Side-chain preferences of a minibinder against a DUF1428 domain-containing protein

The surface covered by the binder lay across two helical stretches of the target, a DUF1428 domain-containing protein from Bacillaceae, and took in the neighbouring loops and part of a strand. It offered alanines and leucines interspersed with polar and charged side chains. The 90-residue minibinder met it with its third and fourth helices and the loop between them.

Target sequence: MYTTIYIYRVKRENVESFLDINEKASEIYLANGALEDNTYLADDISGDHGCSGLVDLIDIKDNEVVLFGQTVFRNKSHCEAVMKLVNDDEEINKLFNDMTEIIDLSKVVTASFIKAVN

Starting design: LAMLEFIKYLAKDDAESREYERQVAALFNEGKVSYDPKVQRAYAKFLEVIEYAYGNEKDGFTPEEQQLIFRNMLRYFLKFLQEEAALAAQ

Here is the predicted structure of the unmutated complex.
């Protein structure tokens, strides 16, 4: 399994628009073969049990909502194939432009992970 | 149409996929959409995704993953066809 994650900081007035754009983008990823595409509202992001919280690592303003997104693939090769197909979709470019009007991409945290072997 | 037969074959073992297939077939059989160049291009993209999922030994997709990918793409293809049918009705 291979997953790409996203941490978003979205102004409260833009959360509804963000979720609408993100839902439409999700359909495109799933249609092109992504195994899962999920979006979560933050619940508890303050540290506990000696662990740091997200609040300790990123600058979250009082007027912002934090969201977590993930897209799940079979492996990295599958991710690359899906991304190639998604990038050819005409609607995805429009959705990306709409997203950049309501969020600052430089404030989006992204990373990719491979399922650890056990 | 060969397209409808192929979709019916792939949909046969999943109730949700059979429902989407039924709706796709109804749109064509009722004359609400035609197999024109625009629909053919959309189906070609559908086929590209399905051929990757079912024919790619390197990624090792399970039957459940293949069915999930097929169902997700079929739902999106149905949405495209419904939008085409709505435009043709105007």
């Amino acid at each position: 399994m291979y997953t790409t994650i996203y941490i978003y900081r979205v102004k409260r007035e833009n959360v509804e628009s963000f979720l609408d754009i993100n839902e439409k983008a999700s359909e495109i990823y799933l249609a092109n073969g992504a195994l899962e595409d999920n979006t979560y509202l933050a619940d508890d992001i303050s540290g506990d049990h000696g662990c740091s919280g997200l609040v300790d690592l990123i600058d979250i303003k009082d007027n912002e909502v934090v969201l977590f997104g993930q897209t799940v693939f079979r492996n990295k090769s599958h991710c690359e194939a899906v991304m190639k197909l998604v990038n050819d979709d005409e609607e995805i470019n429009k959705l990306f432009n709409d997203m950049t009007e309501i969020i600052d991409l430089s404030k989006v945290v992204t990373a990719s992970f491979i399922k650890a072997v056990n | 149409l060969a397209m409808l037969e192929f979709i019916k074959y792939l949909a046969k073992d999943d109730a949700e996929s059979r429902e989407y297939e039924r709706q796709v077939a109804a749109l064509f059989n009722e004359g609400k959409v035609s197999y024109d160049p625009k629909v053919q291009r959309a189906y070609a993209k559908f086929l590209e995704v399905i051929e990757y999922a079912y024919g790619n030994e390197k990624d090792g997709f399970t039957p459940e993953e293949q069915q999930l990918i097929f169902r997700n793409m079929l739902r999106y293809f149905l949405k495209f066809l419904q939008e085409e049918a709505a435009l043709a009705a105007q």

No binding measurements were involved here, and every structure and outcome is a computed prediction. Each trial applied substitutions chosen by a script to the best design so far. Substituted residues always belong to the binder, and the partners they touch to the target.

1. The first trial combined Glu48Trp in the third helix with Asn72Trp in the fourth. Glu48 had rested against the target's Leu85, and Asn72 against Leu30. The variant ranked far worse than the starting design and could not be placed reliably on the target. One or both bulky indole rings may have crowded the interface.

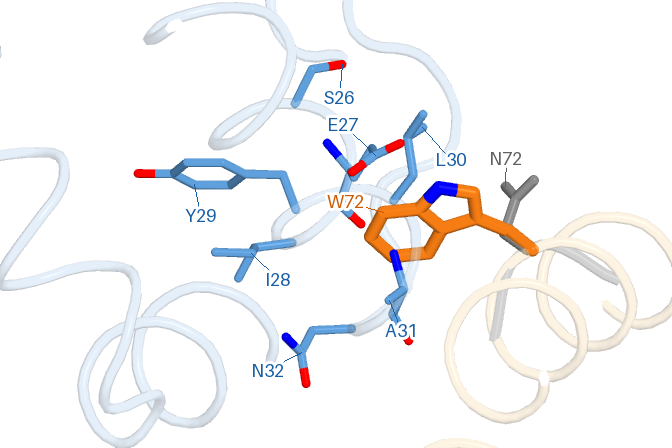
Asn72Trp overlaid on the earlier pose near target residues Ser26 to Asn32, with the old side chain gray, the new one orange and the target's residues blue. Dashes in these pictures mark polar contacts in a single prediction; the text follows the consensus of the predictions, so the two can differ.

2. Asp59Gln and Phe61Thr in the loop were joined by Glu65Ile in the fourth helix. Asp59 had hydrogen-bonded to the target's Arg74 and Asn75, Phe61 had lain against Arg74 and His78, and Glu65 had touched Leu35 and formed a salt bridge with Arg74. The combination was predicted to be very harmful. No dependable pose emerged, perhaps because three partners of Arg74 were altered at once.

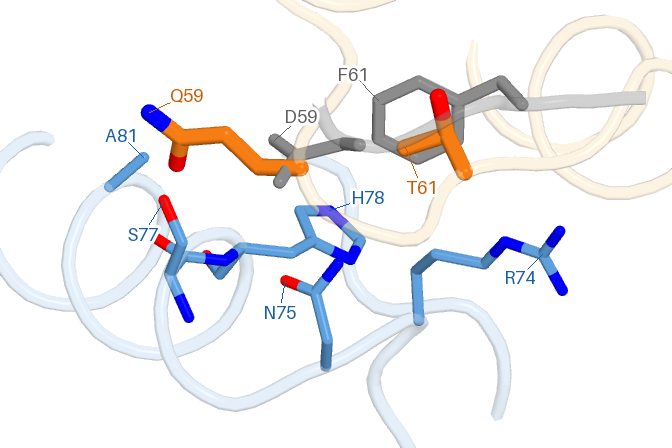
Asp59Gln and Phe61Thr overlaid on the earlier pose, near the target's Arg74, Asn75 and His78.

3. Phe61His changed the ring lying against the target's Arg74 and His78, while Glu65Asp shortened the acid that met Leu35 and Arg74. This variant ranked better and became the best design so far. His61 touched and hydrogen-bonded to His78, and Asp65 kept both contacts of the glutamate. Elsewhere, the binder's Lys45 gained a hydrogen bond to Asn32 and its Tyr52 reached Leu85, while the loop gave up hydrogen bonds to Arg74 and Asn75. The binder may have settled more comfortably, but this trial did not separate the two substitutions.

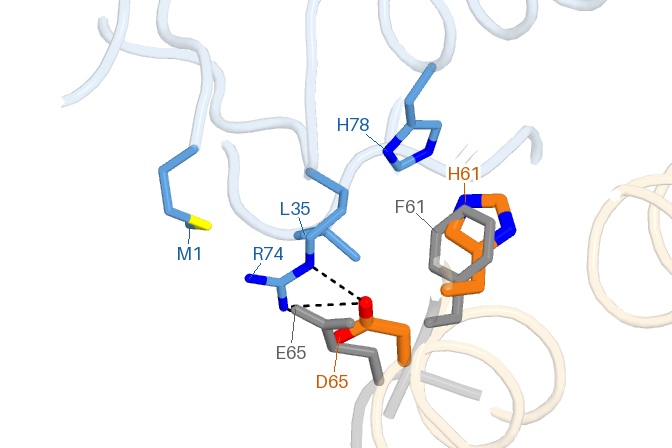
Glu65Asp and Phe61His with the target's Leu35, Arg74 and His78.

4. Asp65Glu alone restored the longer acid at the position touching the target's Leu35 and Arg74. The design ranked far lower. Glu65 kept the salt bridge, but the binder lost the links from Lys45 to Asn32, from Tyr52 to Leu85 and from the Asp59 backbone to Asn75. Since the charge was unchanged, reach probably mattered: at least alongside His61, the shorter acid seemed to pair with Arg74 at a spacing that suited the rest of the interface.

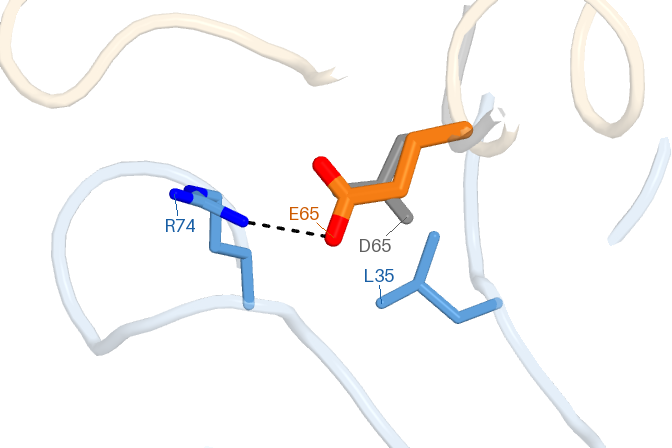
Asp65Glu beside the target's Leu35 and Arg74.

5. Glu48Leu, His61Phe and Met73Arg came together. Glu48 had touched the target's Leu85 and sat near the like-charged Asp88, His61 had bonded to His78, and Met73, in the fourth helix, had rested on Ala31. The result was expected to be a stronger binder, and all three were carried forward. Leu48 made no steady contact, Phe61 lay against Arg74 and His78, and Arg73 kept Ala31 while hydrogen-bonding to Asn32, a partner that the binder's Lys45 lost. Relief of charge repulsion, broader loop packing or the new bond could each have contributed.

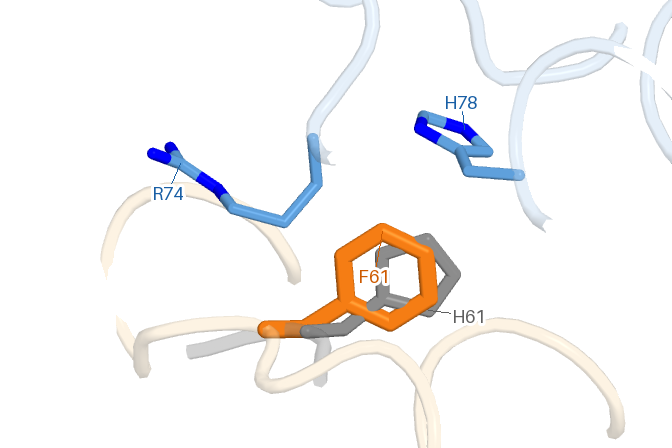
His61Phe beside the target's Arg74 and His78.

6. Asp59Asn was paired with Asn72Leu. By now Asp59 nestled against the target's Asn75, Ser77 and His78, hydrogen-bonding to the first two, while Asn72 touched Leu30. The pair ranked much worse. With no reliable placement of the binder, the contacts could not show whether the lost charge or the lost amide was responsible.

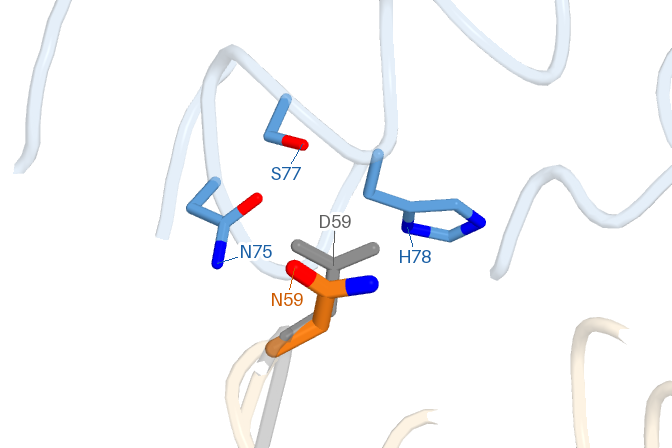
Asp59Asn overlaid on the earlier pose, with the target's Asn75, Ser77 and His78.

7. Asp59Arg reversed the charge of the loop residue facing the target's Asn75, Ser77 and His78. It was predicted to be severely harmful, and the model found no convincing arrangement of the complex. A long, positive side chain may fit poorly here, close to the target's Arg74 and the start of a helix, where positive charge is generally disfavored.

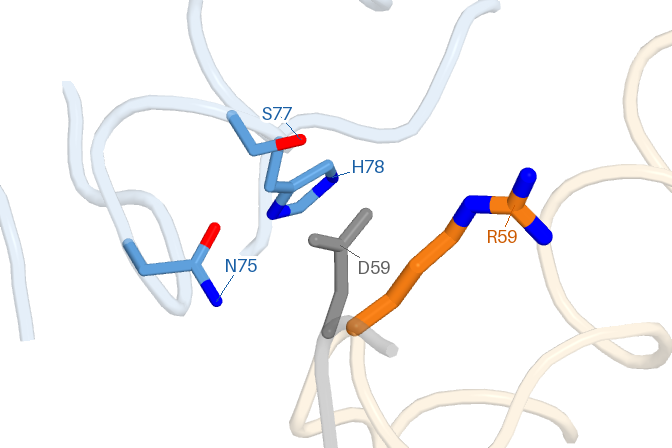
Asp59Arg overlaid on the earlier pose, with the target's Asn75, Ser77 and His78.

8. Gly60Glu altered a loop residue that only grazed the target's Arg74, and Ile69Asn a fourth-helix residue resting on Gly33 and Leu35. Together they ranked far lower. Glu60 remained marginal to the interface, Asn69 kept only Gly33, and the binder's Tyr52 parted from His78. Either a polar group beside Leu35 or the loss of glycine's flexibility could account for the decline.

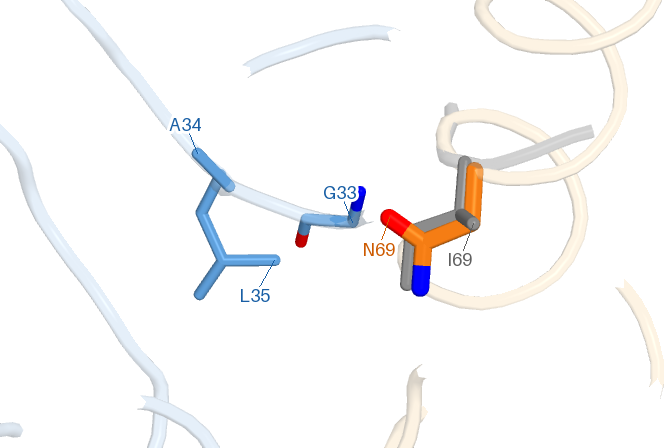
Ile69Asn with the target's Gly33, Ala34 and Leu35.

9. Gly60Ser, at the same glancing contact with the target's Arg74, accompanied Tyr76Leu in the fourth helix. Tyr76 had spread over Glu27, Ile28 and Ala31 and hydrogen-bonded to Asp89. The variant was expected to be a much weaker binder. Leu76 reached only Ala31, and the binder's Asp59 lost bonds to Asn75 and Ser77. Leucine lacks tyrosine's reach and hydroxyl, a plausible cause, although the loop substitution may also have been costly.

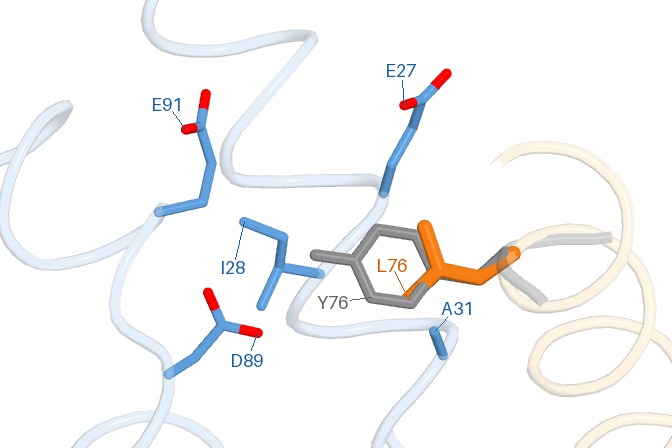
Tyr76Leu with the target's Glu27, Ile28, Ala31 and Asp89.

10. Asp59Gln and Ile69Val changed the residues facing, respectively, the target's Asn75, Ser77 and His78 and its Gly33 and Leu35. The design ranked worse. Gln59 retained hydrogen bonds only to Asn75, and Val69, one carbon smaller, touched only Gly33. These losses apparently outweighed new contacts from the binder's Leu48 and Tyr52.

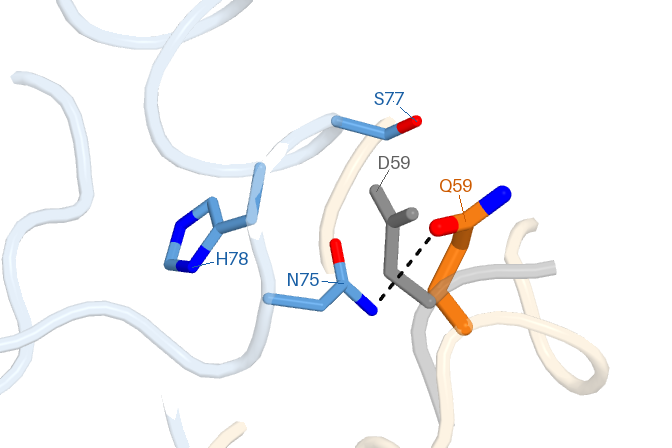
Asp59Gln beside the target's Asn75, Ser77 and His78.

11. Phe61Leu exchanged the aromatic ring against the target's Arg74 and His78 for a branched aliphatic group. The substitution was predicted to be helpful and was kept. Leu61 held both partners, although the binder's Ile69 no longer touched Leu35. The contacts did not explain the gain; leucine may simply have fitted the space more easily.

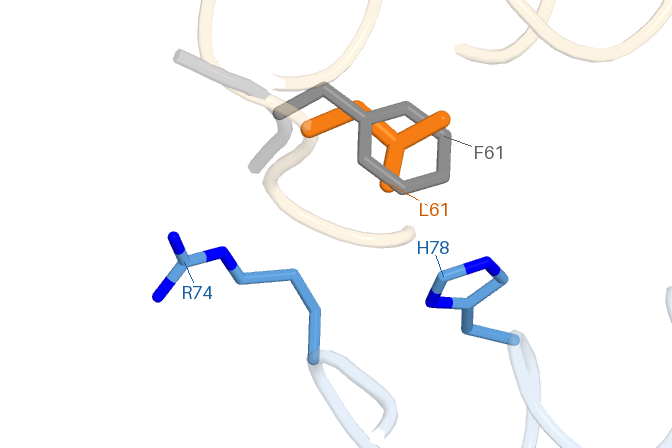
Phe61Leu beside the target's Arg74 and His78.

12. Arg73Met and Tyr76Arg both fell in the fourth helix. Arg73 had touched the target's Ala31 and bonded to Asn32, while Tyr76 had engaged Glu27, Ile28, Ala31 and Asp89. The variant ranked lower. Arg76 formed salt bridges with Asp89 and Glu91 but left Glu27, Met73 lacked the bond to Asn32, and the binder's Leu61 lost Arg74. Salt bridges at a surface compete with water, and these may have repaid too little of what was lost.

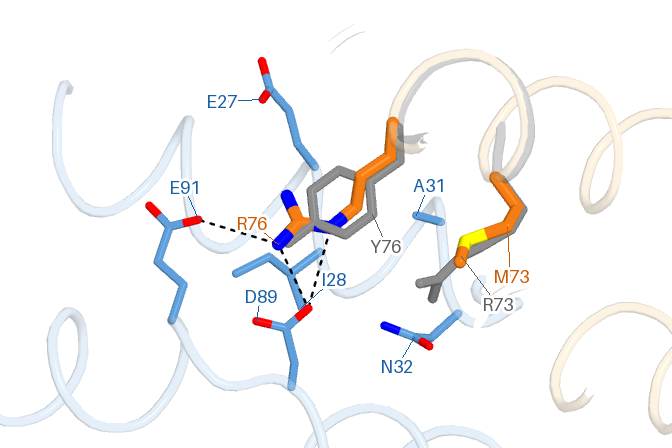
Tyr76Arg and Arg73Met with the target's Glu27, Ala31, Asn32, Asp89 and Glu91.

13. Leu61Ala reduced the side chain lying against the target's Arg74 and His78 to a methyl group. A much weaker binder was expected. Ala61 merely brushed Arg74, and the binder's Asp59 lost contacts with Asn75, Ser77 and His78. Bulk at position 61 therefore seemed both to supply packing and to steady the surrounding loop.

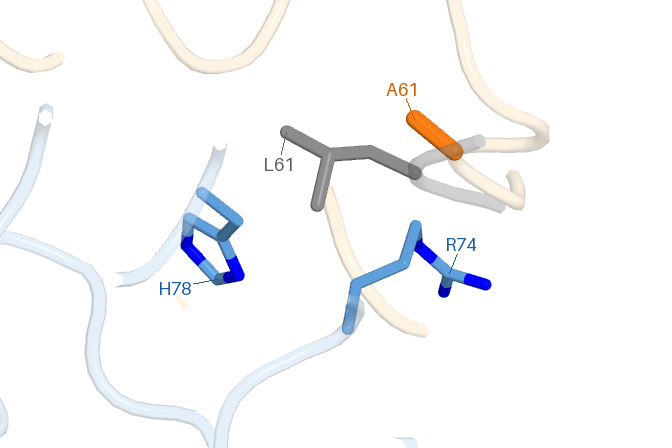
Leu61Ala beside the target's Arg74 and His78.

14. Asp59Leu replaced the acid that touched the target's Asn75, Ser77 and His78 and hydrogen-bonded to Ser77. It was predicted to be harmless, ranking about the same, and Asp59 stayed. Leu59 preserved the backbone bond to Asn75 and still touched Ser77. The binder's Leu48 and Tyr52 gained contact with Leu85, while its Lys45 and Tyr76 lost polar links. These changes may have balanced out, and a negative charge at position 59 appeared dispensable.

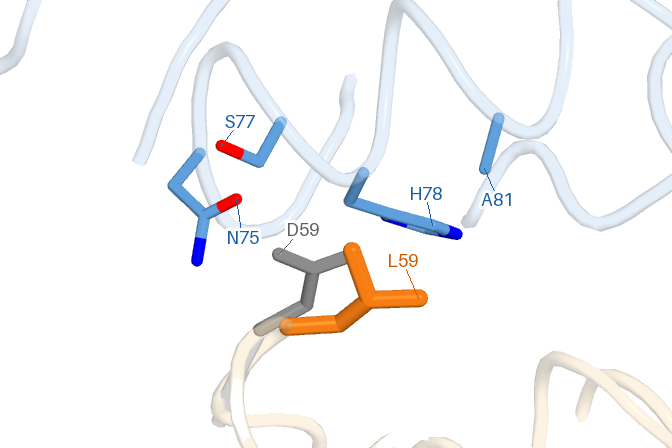
Asp59Leu with the target's Asn75, Ser77, His78 and Ala81.

15. Arg73Glu reversed the charge of the residue that rested on the target's Ala31 and bonded to Asn32. It ranked far worse. The binder shifted, Glu73 scarcely reached either partner, and the links from the binder's Lys45 to Glu90 and from its Tyr76 to Ile28 and Asp89 disappeared. A shorter, negative side chain probably suited this region poorly, given the target's acidic run from Asp88 to Glu91.

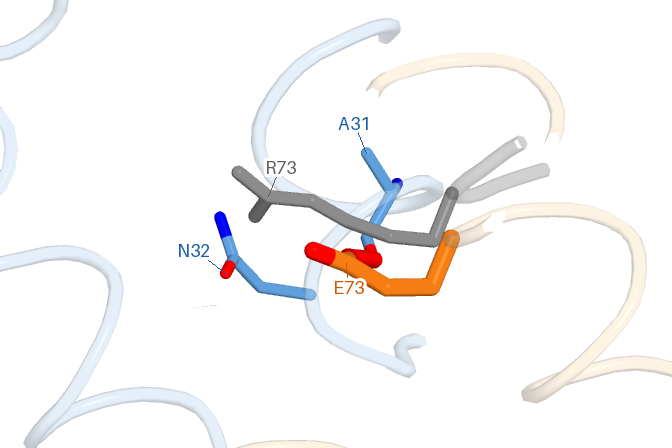
Arg73Glu beside the target's Ala31 and Asn32.

16. Val49His in the third helix was combined with Thr62Tyr in the loop. Val49 had sat against the target's Asn32 and Leu85, whereas Thr62 had hardly met Arg74. The pair was predicted to be very harmful and yielded no trustworthy pose. Histidine may have been too large or polar for the valine's site, though an effect of the tyrosine could not be excluded.

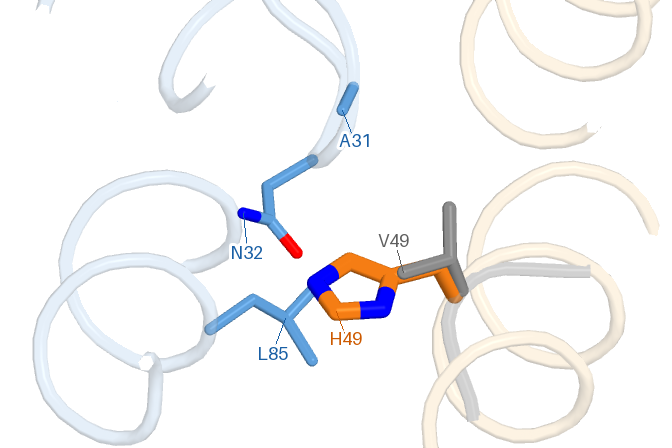
Val49His overlaid on the earlier pose, with the target's Ala31, Asn32 and Leu85.

17. Tyr52Asp put a small acid in place of the third-helix ring covering the target's His78 and Ala81. The design ranked lower. Asp52 touched Leu85 instead, and the binder's Lys45 lost its salt bridge with Glu90. Aspartate presumably could not replace the broad packing surface of the ring.

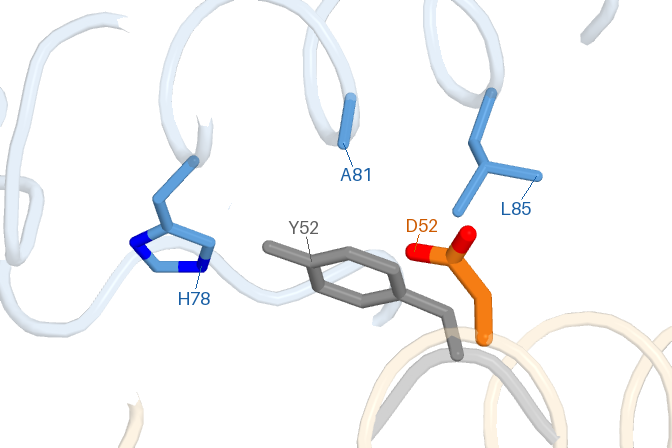
Tyr52Asp with the target's His78, Ala81 and Leu85.

18. Asp59Glu lengthened the acid beside the target's Asn75, Ser77 and His78, and Asp65Ala removed the one that touched Leu35 and paired with Arg74. The variant ranked much worse. Glu59 hydrogen-bonded to all three neighbours, but Ala65 had no salt bridge and only skimmed Leu35. Losing the pairing with Arg74 seemed the likelier cause, although neither substitution was tested alone.

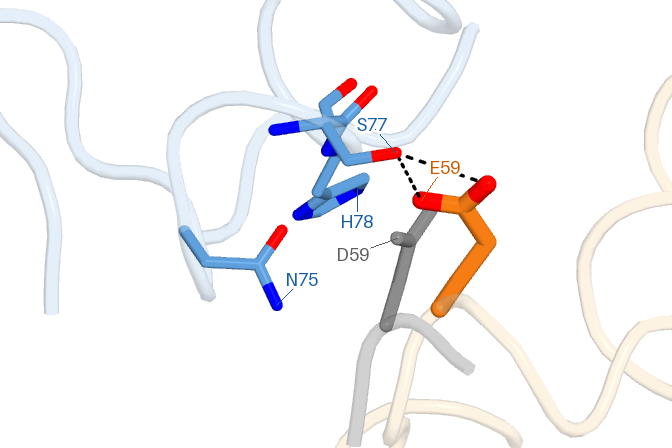
Asp59Glu beside the target's Asn75, Ser77 and His78.

The best design overall came from trial 11 and differed from the start by Glu48Leu, Phe61Leu, Glu65Asp and Met73Arg. It ranked far better than the starting design, and its interface was predicted with confidence.

Final design: LAMLEFIKYLAKDDAESREYERQVAALFNEGKVSYDPKVQRAYAKFLLVIEYAYGNEKDGLTPEDQQLIFRNRLRYFLKFLQEEAALAAQ

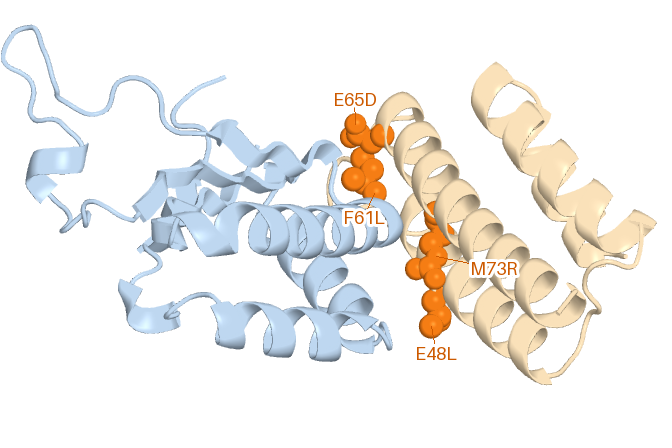
The whole final complex, with the target pale blue, the binder pale orange and the side chains that differ from the start shown as orange spheres.

Around the target's Arg74 and His78, the predictions favored a short acid at binder position 65 and a medium-sized hydrophobic side chain at 61. Single substitutions supported both choices: aspartate ranked above glutamate, and leucine above phenylalanine and far above alanine. Tyrosine was preferred to aspartate at 52, over the target's His78 and Ala81. Position 59 accepted aspartate or leucine, each with a backbone bond to Asn75, but not arginine.

Along the target's other helix, the predictions favored arginine at binder position 73, reaching Ala31 and Asn32, and strongly disfavored glutamate there. Less direct evidence, from combined substitutions, supported keeping the binder's Tyr76 for its packing and its bond to Asp89, hydrophobic Val49 and Ile69, flexible Gly60, compact Asn72 and an uncharged residue at 48. The binder's Leu68 against Leu35, and the salt bridges from its Lys45 to Glu90 and its Lys79 to Glu27, completed the modelled interface but were never varied. On these predictions, the changes to avoid were positive charge at 59, negative charge at 73, a lengthened or missing acid at 65, and very small side chains at the packing positions 52 and 61.